Designing an antibody Fv against a GIY-YIG domain-containing protein

The target is a bacterial GIY-YIG domain-containing protein, or possibly one domain of it. The site spans its strands and neighbouring helices and loops.

Target sequence: MYYLYILKSGEDNRLYIGQTKDVEKRLLRHNLGMVKATRNRRPFELIFCKEYVTRKDAVKIERYLKSLKGGVQFNEVLKRWGVAKW

Starting Fv: VH: QVQLQESGPGLVKPSETLSLTCTVSGGSYSINHYYWSWIRQHPGKGLEWIGYIFRSKLKLYNPSLKSRVTISVDTSKNQFSLKLSSVTAADTAVYYCAGRLVMPGEDVPERVDVWGQGTTVTVSS VL: DIQMTQSPSSLSASVGDRVTITCRASQSIFSDLNWYQQKPGKAPKLLIYAASYLKSGVPSRFSGSGSGTDFTLTISSLQPEDFATYYCQQDFLPPMAFGQGTKVEIK

The predicted pose of the binder on its target:
Amino acid sequence: MYYLYILKSGEDNRLYIGQTKDVEKRLLRHNLGMVKATRNRRPFELIFCKEYVTRKDAVKIERYLKSLKGGVQFNEVLKRWGVAKW
Amino acid sequence: QVQLQESGPGLVKPSETLSLTCTVSGGSYSINHYYWSWIRQHPGKGLEWIGYIFRSKLKLYNPSLKSRVTISVDTSKNQFSLKLSSVTAADTAVYYCAGRLVMPGEDVPERVDVWGQGTTVTVSS
Amino acid sequence: DIQMTQSPSSLSASVGDRVTITCRASQSIFSDLNWYQQKPGKAPKLLIYAASYLKSGVPSRFSGSGSGTDFTLTISSLQPEDFATYYCQQDFLPPMAFGQGTKVEIK
């Protein structure tokens, strides 16, 4: 099983979106400063998780989200998932 | 493995608040590792998704019920709950609690999806 | 909101028959579709998740197919224990709607 996860940075209130087989371990790695891309944005809170059977399925969803280019449709998906509260 | 049991009053008067608790027992994972849902089924009808909660903070409700629904989790008691305010006879149903594991901490071979046995709630004077 | 339309609402079949149930979403849900079986007085039981993945302990005569908006549950050779109501459910975007159900009855 693969997991799409969304973290919220306590430092800048911006999101980080990733994929992993082990969300708990991956969250711990982010908060221990073991991930270069997020080291300076700690601490992180896990706010969303969604399971997929295969990496291919997870990539398909990630590709879909990227295709929305951070626009109105992207924000609507995050709102429906409860990630972007209004 | 994880087991769920609904509890609460079987009879609720109109205009009052329906309050149900789901007790989580067994399993290897914390209550915070699951999405916890409530689903109901009206007599002779299909299943209706009420809402879910994840980690006490991610709460989402069916828009048709959202002004009347509250879902909460009590990690110290391994319980999560449903409150449905201002009930009418239209809220008479079997209520199910359900859980889905999303943070296994290990590679699991399949989706983990667990349901309680259901509890009947009748709204009547 | 994503509407899930199941077809048929009910069917009558004999033991050994091939049974096909369809589920259509009002917009793409990718492969985020579950199939549940429910017997009278019991909680729903997950048969198939992610459109086509069989839950362990579910007989191999059950199969699921489809992606996007159109999905199918197939029972290749109906058995006496398969007389039940079947529900599809989307879990892509809340509300996580169920189809209205398909009751499979003995002929």

Every structure here is computed, and every outcome is a prediction about the modelled interface rather than a measurement. Numbering is sequential along each chain. Binder residues carry VH or VL, and unlabelled residues belong to the target. Each candidate is built from and compared with the reference, the best design so far.

1. Q: Is VH Leu101His expected to keep, gain or lose binding? A: Likely to keep it. Both side chains only graze Glu51, so this CDR-H3 position probably contributes little directly. The starting design remains the reference.

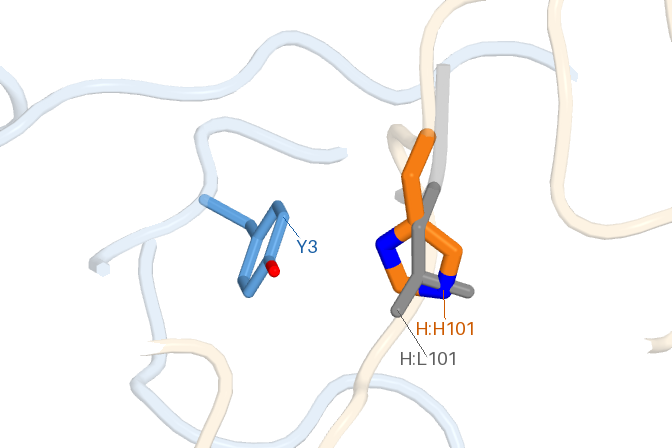
VH Leu101His near target Tyr3, with the old side chain gray, the new one orange and target residues blue. In every panel, a dashed line is a polar contact in that particular model; only those that persist from model to model count as bonds in the text.

2. Q: What does VL Phe30Thr do to the predicted interaction? A: It loosens it. The CDR-L1 ring rests against Lys60, Ile61 and Tyr64 on a target helix, whereas threonine makes no lasting contact. A small polar side chain probably suits this largely hydrophobic patch poorly. The change is dropped.

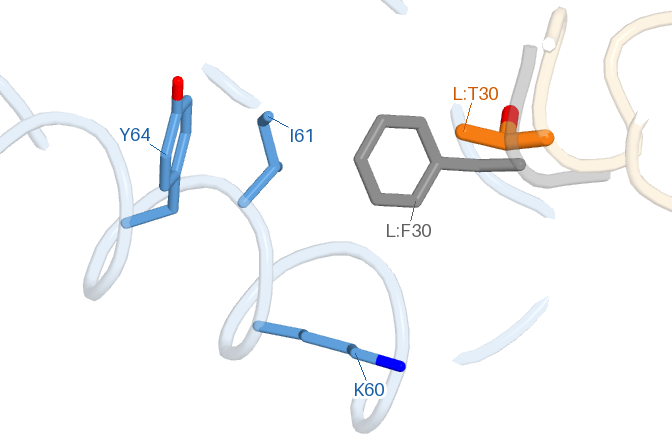
VL Phe30Thr with target Lys60, Ile61 and Tyr64.

3. Q: Is predicted binding stronger or weaker with VH Phe54Asp? A: Weaker. In CDR-H2, phenylalanine covers strand residues Leu46 and Cys49. Aspartate finds no steady partner, the pose shifts, and the VH Lys57 salt bridge to Glu45 disappears. This surface appears to prefer nonpolar bulk to charge. The reference stays.

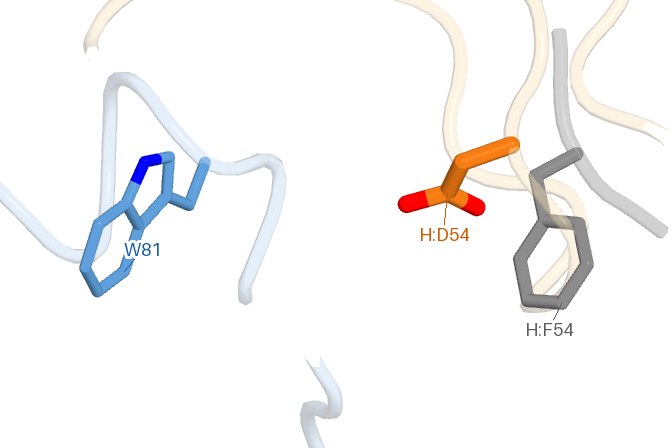
VH Phe54Asp near target Trp81, with the old binder laid onto the new pose.

4. Q: Is VH Lys57Tyr with VL Leu93Trp predicted to bind better, worse or the same? A: About the same. Tyrosine gives up the salt bridge to Glu45, while tryptophan in CDR-L3 keeps leucine's contacts with Val77 and Arg80 but loses Trp81. The contacts do not explain why these losses are tolerated. Neither change is kept.

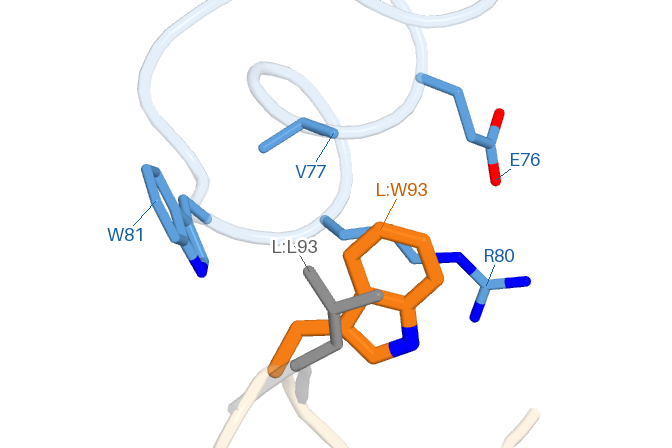
VL Leu93Trp with target Val77, Arg80 and Trp81.

5. Q: Do VH Pro104Arg, VH Gly105Pro and VH Val108Ser leave predicted binding unchanged? A: Yes, essentially. Arginine replaces packing on Tyr3 with a hydrogen bond and pairs with Glu51, the new proline grazes Asp22, and serine bonds to Met1 backbone to backbone. However, VH Arg100 loses Glu51 and VH Asp107 loses its bond to Met1, so gains and losses may cancel. The reference stays.

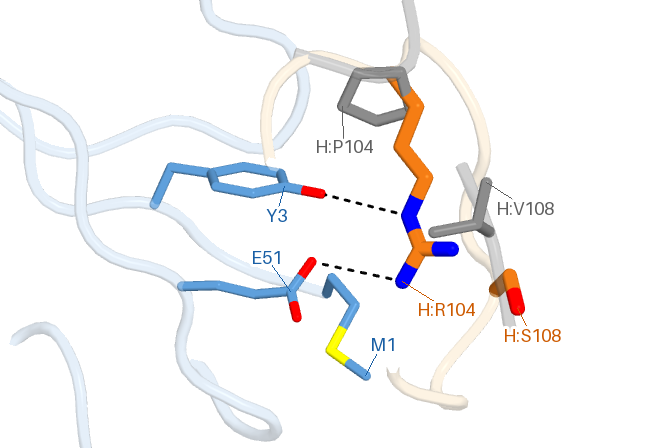
VH Pro104Arg and VH Val108Ser with target Met1, Tyr3 and Glu51.

6. Q: Is VH Asp107Tyr with VL Phe30Leu expected to keep, gain or lose binding? A: Likely to keep it. Tyrosine loses aspartate's hydrogen bond to the Met1 backbone, though VH Val108 gains one. Leucine only brushes Ile61 on the helix that phenylalanine covers. Its nonpolar character may explain why it seems better tolerated than threonine, but the contacts do not settle this. Neither change is kept.

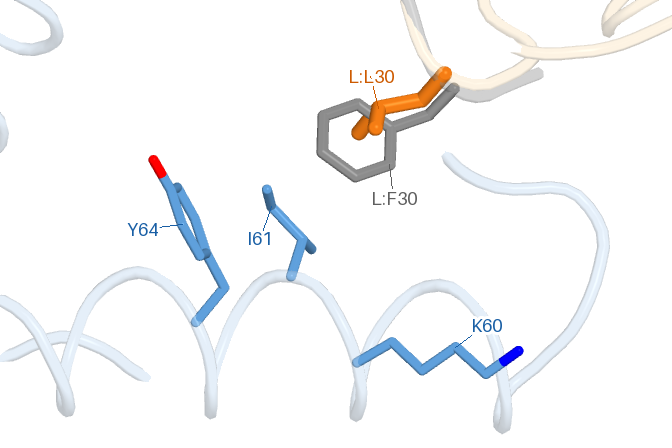
VL Phe30Leu with target Lys60, Ile61 and Tyr64.

7. Q: What does VH Phe54Trp do to the predicted interaction? A: It tightens it. The larger ring retains Leu46 and Cys49 and adds Ile47 and Phe48. Broader coverage of this hydrophobic strand probably outweighs the packing lost by VH Tyr35 and VH Arg55. This candidate becomes the reference.

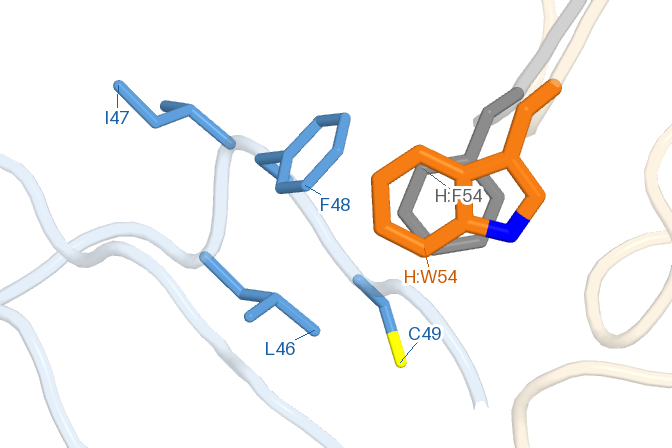
VH Phe54Trp with target Leu46, Ile47, Phe48 and Cys49.

8. Q: Is predicted binding stronger or weaker with VL Tyr53Asp? A: Weaker. Both CDR-L2 side chains lie against target Val53, so the contacts alone give no reason. A plausible one is the cost of shielding a carboxylate from water beside a nonpolar residue. Tyrosine stays.

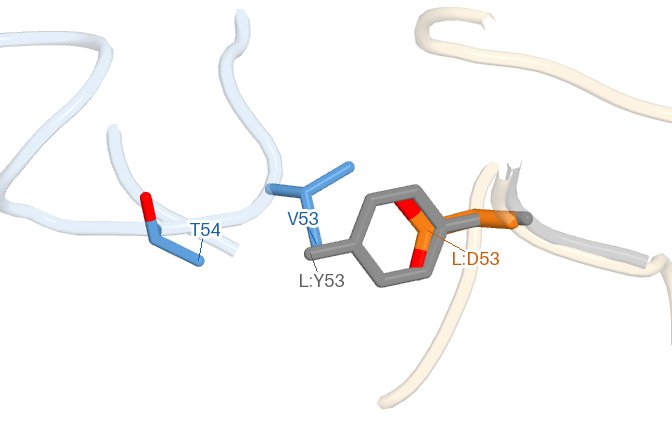
VL Tyr53Asp with target Val53 and Thr54.

9. Q: Is VH Tyr35Arg predicted to bind better, worse or the same? A: About the same. This CDR-H1 change removes a hydrogen bond to the Cys49 backbone and puts positive charge near Lys50. Both look unfavorable, leaving the result unexplained. The reference stays.

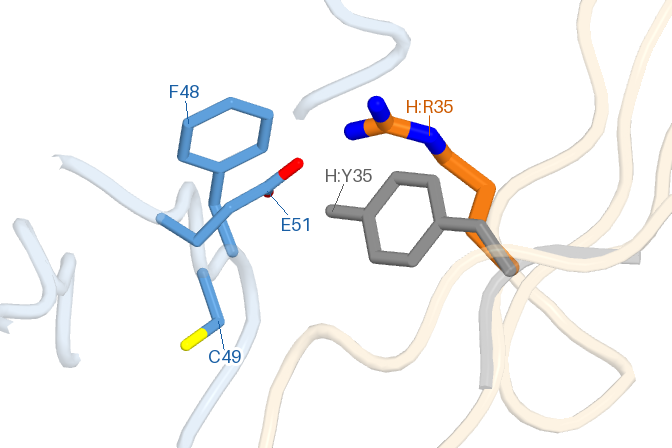
VH Tyr35Arg with target Phe48, Cys49 and Glu51.

10. Q: Do VL Phe30Tyr and VL Phe92Tyr leave predicted binding unchanged? A: No, it falls sharply. VL Tyr30 retains Lys60 but loses Ile61 and Tyr64. In CDR-L3, VL Tyr92 keeps the backbone hydrogen bond to Trp81 but no longer packs against it. The added hydroxyls may fit this hydrophobic region badly, though neither can be blamed alone. Both are dropped.

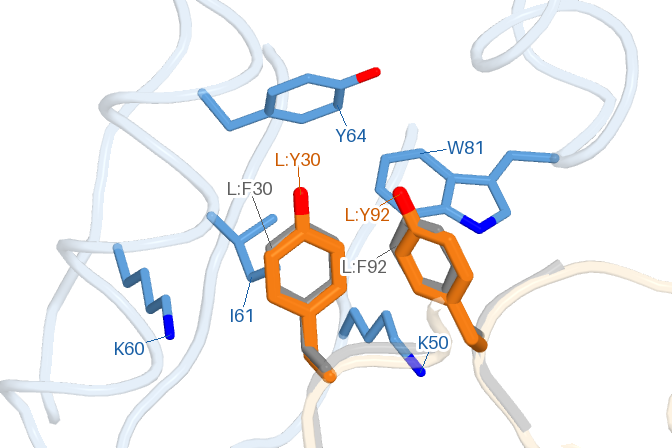
VL Phe92Tyr and VL Phe30Tyr with target Lys60, Ile61, Tyr64 and Trp81.

11. Q: Is VH Val112Ile with VL Leu93Met expected to keep, gain or lose binding? A: Likely to lose a great deal. VH position 112 in CDR-H3 has no stable target contact either way, and methionine keeps Val77 and Arg80 but loses Trp81. The pose shifts, and VH Trp54 loses Phe48 while salt bridges form elsewhere. Candidate 4 tolerates the same loss of Trp81, so the rearrangement may matter more. The reference stays.

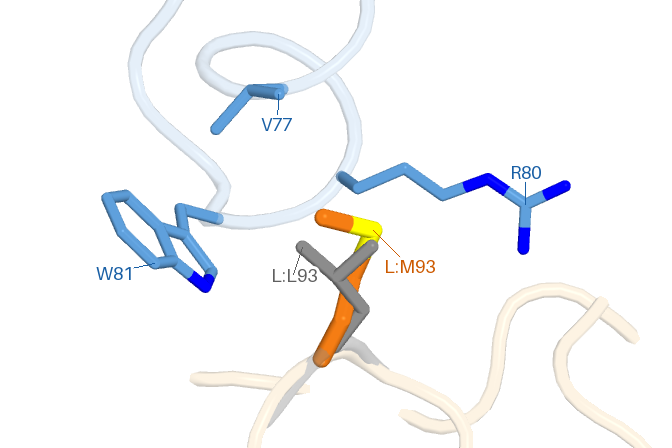
VL Leu93Met with target Val77, Arg80 and Trp81.

12. Q: What do VH Arg100Leu, VH Gly105Ser and VL Phe92Met do to the predicted interaction? A: They loosen it greatly. In the reference, the arginine forms a salt bridge with Glu51, the glycine grazes Asp22, and the phenylalanine sits against Trp81. The candidate cannot be placed reliably, so its contacts are unknown. Removing a charge pair and an aromatic contact together is a possible cause. All three are dropped.

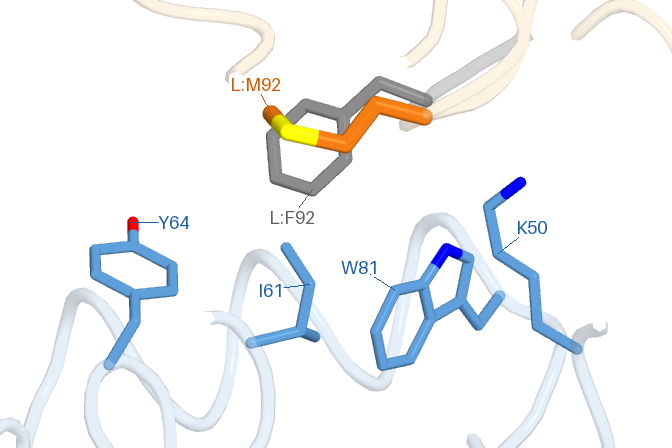
VL Phe92Met with target Lys50, Ile61, Tyr64 and Trp81.

13. Q: Is predicted binding stronger or weaker with VH Pro104Gly and VL Leu93Glu? A: Stronger. Glycine trades proline's packing on Tyr3 for a backbone hydrogen bond with Val23, perhaps through greater flexibility. Glutamate loses Val77 but stays against Arg80 and Trp81, adding a salt bridge to the former and a hydrogen bond to the latter. Either change or both could be responsible, and both enter the reference.

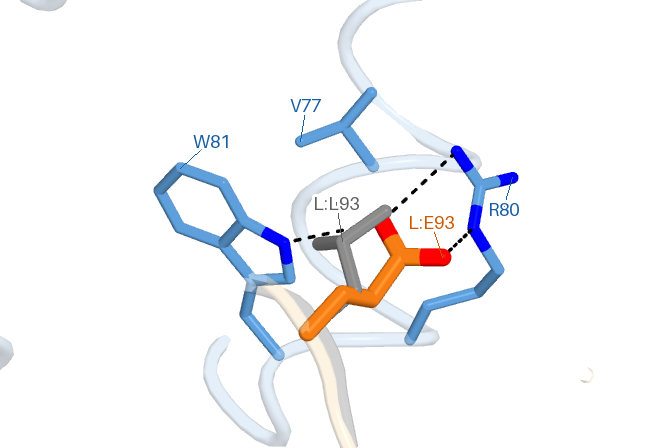
VL Leu93Glu with target Val77, Arg80 and Trp81.

14. Q: Is VH Trp54Tyr with VH Leu58Tyr predicted to bind better, worse or the same? A: Worse. VH Tyr54 only skims the Leu46 to Cys49 stretch that tryptophan covers. VH Tyr58 exchanges contact with Trp86 for packing on Ile47 and a hydrogen bond to Glu45, which probably cannot make up for the reduced strand coverage. Neither change is kept.

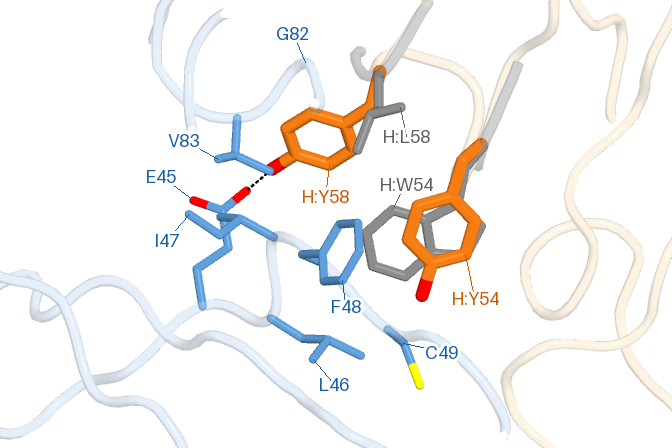
VH Leu58Tyr and VH Trp54Tyr with target Glu45 through Cys49.

15. Q: Do VH Lys57Arg, VH Leu58Asn and VL Pro95Ala leave predicted binding unchanged? A: No, it goes up. Both old CDR-H2 residues lean on Trp86. Arginine instead forms a salt bridge with Glu45 and contacts Ile47 and Ala84. Asparagine hydrogen-bonds to the Ile47 and Ala84 backbones and lies against Gly82 and Val83, while VH Lys59 gains a backbone bond with Gly82. VL position 95 makes no steady contact either way. The new polar network probably helps, though no change is isolated. All three enter the reference.

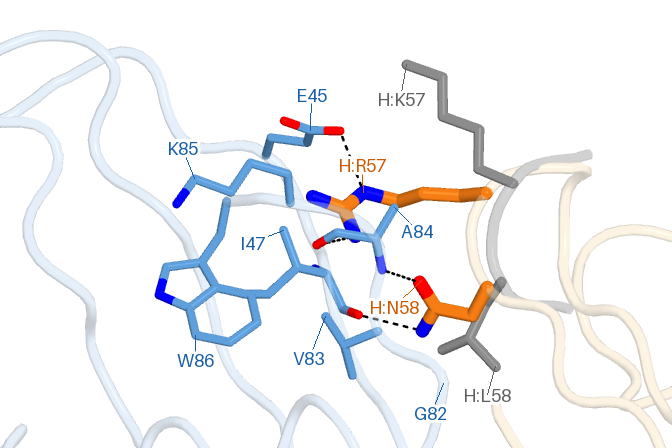
VH Leu58Asn and VH Lys57Arg with target Glu45, Ile47 and Gly82 through Trp86.

16. Q: Are VH Arg57Ser, VH Asn58Ile and VH Pro109Val together expected to keep, gain or lose binding? A: Likely to lose it. Serine loses arginine's contacts, including Glu45, and isoleucine touches Ile47 without asparagine's hydrogen bonds. VH position 109 only brushes Met1 before and after. Dismantling the CDR-H2 network is the likely cost. The reference stays.

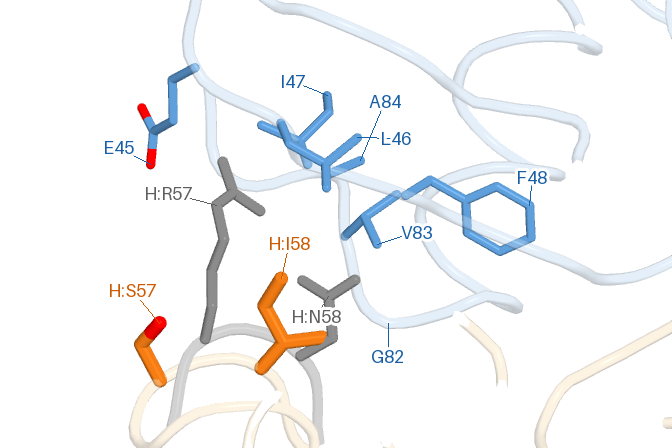
VH Asn58Ile and VH Arg57Ser with target Glu45, Ile47, Gly82 and Ala84.

17. Q: What do VH Asn58Ile, VH Val108Phe and VL Glu93Tyr do to the predicted interaction? A: They loosen it. Isoleucine contacts Phe48, Gly82 and Val83 but lacks asparagine's bonds, and phenylalanine loses valine's backbone bond with Met1. Tyrosine covers Val77, Arg80 and Trp81 without the salt bridge. Packing seems a poor substitute for these polar links taken together. None is kept.

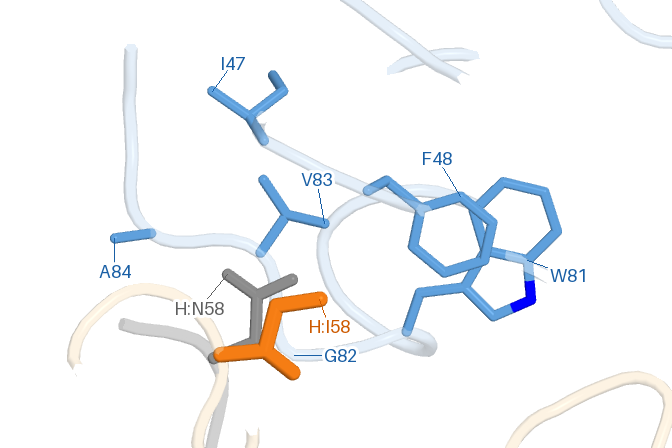
VH Asn58Ile with target Ile47, Phe48, Gly82, Val83 and Ala84.

18. Q: Is predicted binding stronger or weaker with VH Arg57Lys and VH Glu106Ser? A: Neither; about equal. Lysine loses Ile47 but preserves the Glu45 salt bridge and Ala84 contact, suggesting that either positive side chain serves. In CDR-H3, serine swaps packing on Lys21 for a backbone hydrogen bond with it. The reference stays.

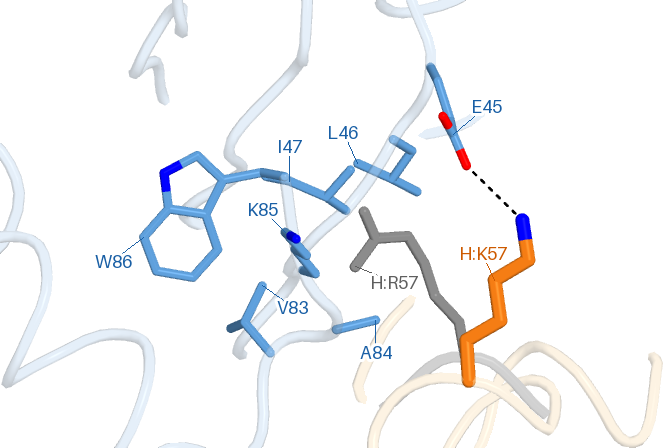
VH Arg57Lys with target Glu45, Ile47 and Ala84.

The best design is candidate 15, which has a confidently modelled interface and is predicted to bind far better than the start. It carries VH Phe54Trp, VH Lys57Arg, VH Leu58Asn, VH Pro104Gly, VL Leu93Glu and VL Pro95Ala.

Final Fv: VH: QVQLQESGPGLVKPSETLSLTCTVSGGSYSINHYYWSWIRQHPGKGLEWIGYIWRSRNKLYNPSLKSRVTISVDTSKNQFSLKLSSVTAADTAVYYCAGRLVMGGEDVPERVDVWGQGTTVTVSS VL: DIQMTQSPSSLSASVGDRVTITCRASQSIFSDLNWYQQKPGKAPKLLIYAASYLKSGVPSRFSGSGSGTDFTLTISSLQPEDFATYYCQQDFEPAMAFGQGTKVEIK

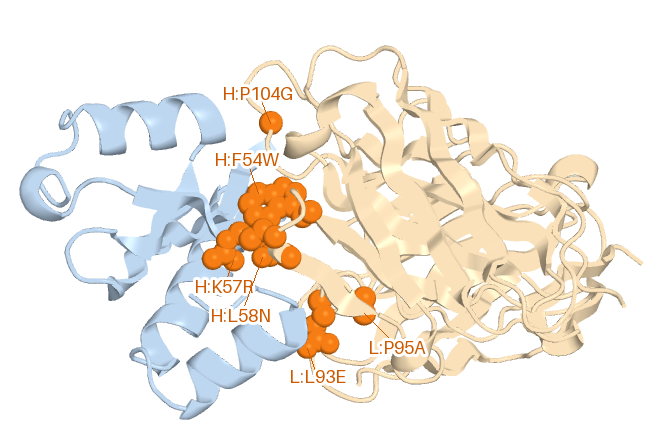
The whole final complex, with the target pale blue, the binder pale orange and side chains that differ from the start as orange spheres.

Against this target, the predictions favor aromatic rings on the hydrophobic patches: tryptophan at VH 54 over Leu46 to Phe48, phenylalanines at VL 30 and VL 92 around Ile61, Tyr64 and Trp81, and tyrosine at VL 53 against Val53.

Around these, they favor matched polar partners, though the evidence comes from combined changes. These are a positive side chain at VH 57 for Glu45, arginine at VH 100 for Glu51, glutamate at VL 93 for Arg80, and asparagine at VH 58 and glycine at VH 104 for bonds to the target backbone.

They disfavor aspartate at VH 54 or VL 53, threonine at VL 30, tyrosines at VL 30 and VL 92 together, and combinations that replace the hydrogen bonds of VH Asn58 with packing alone.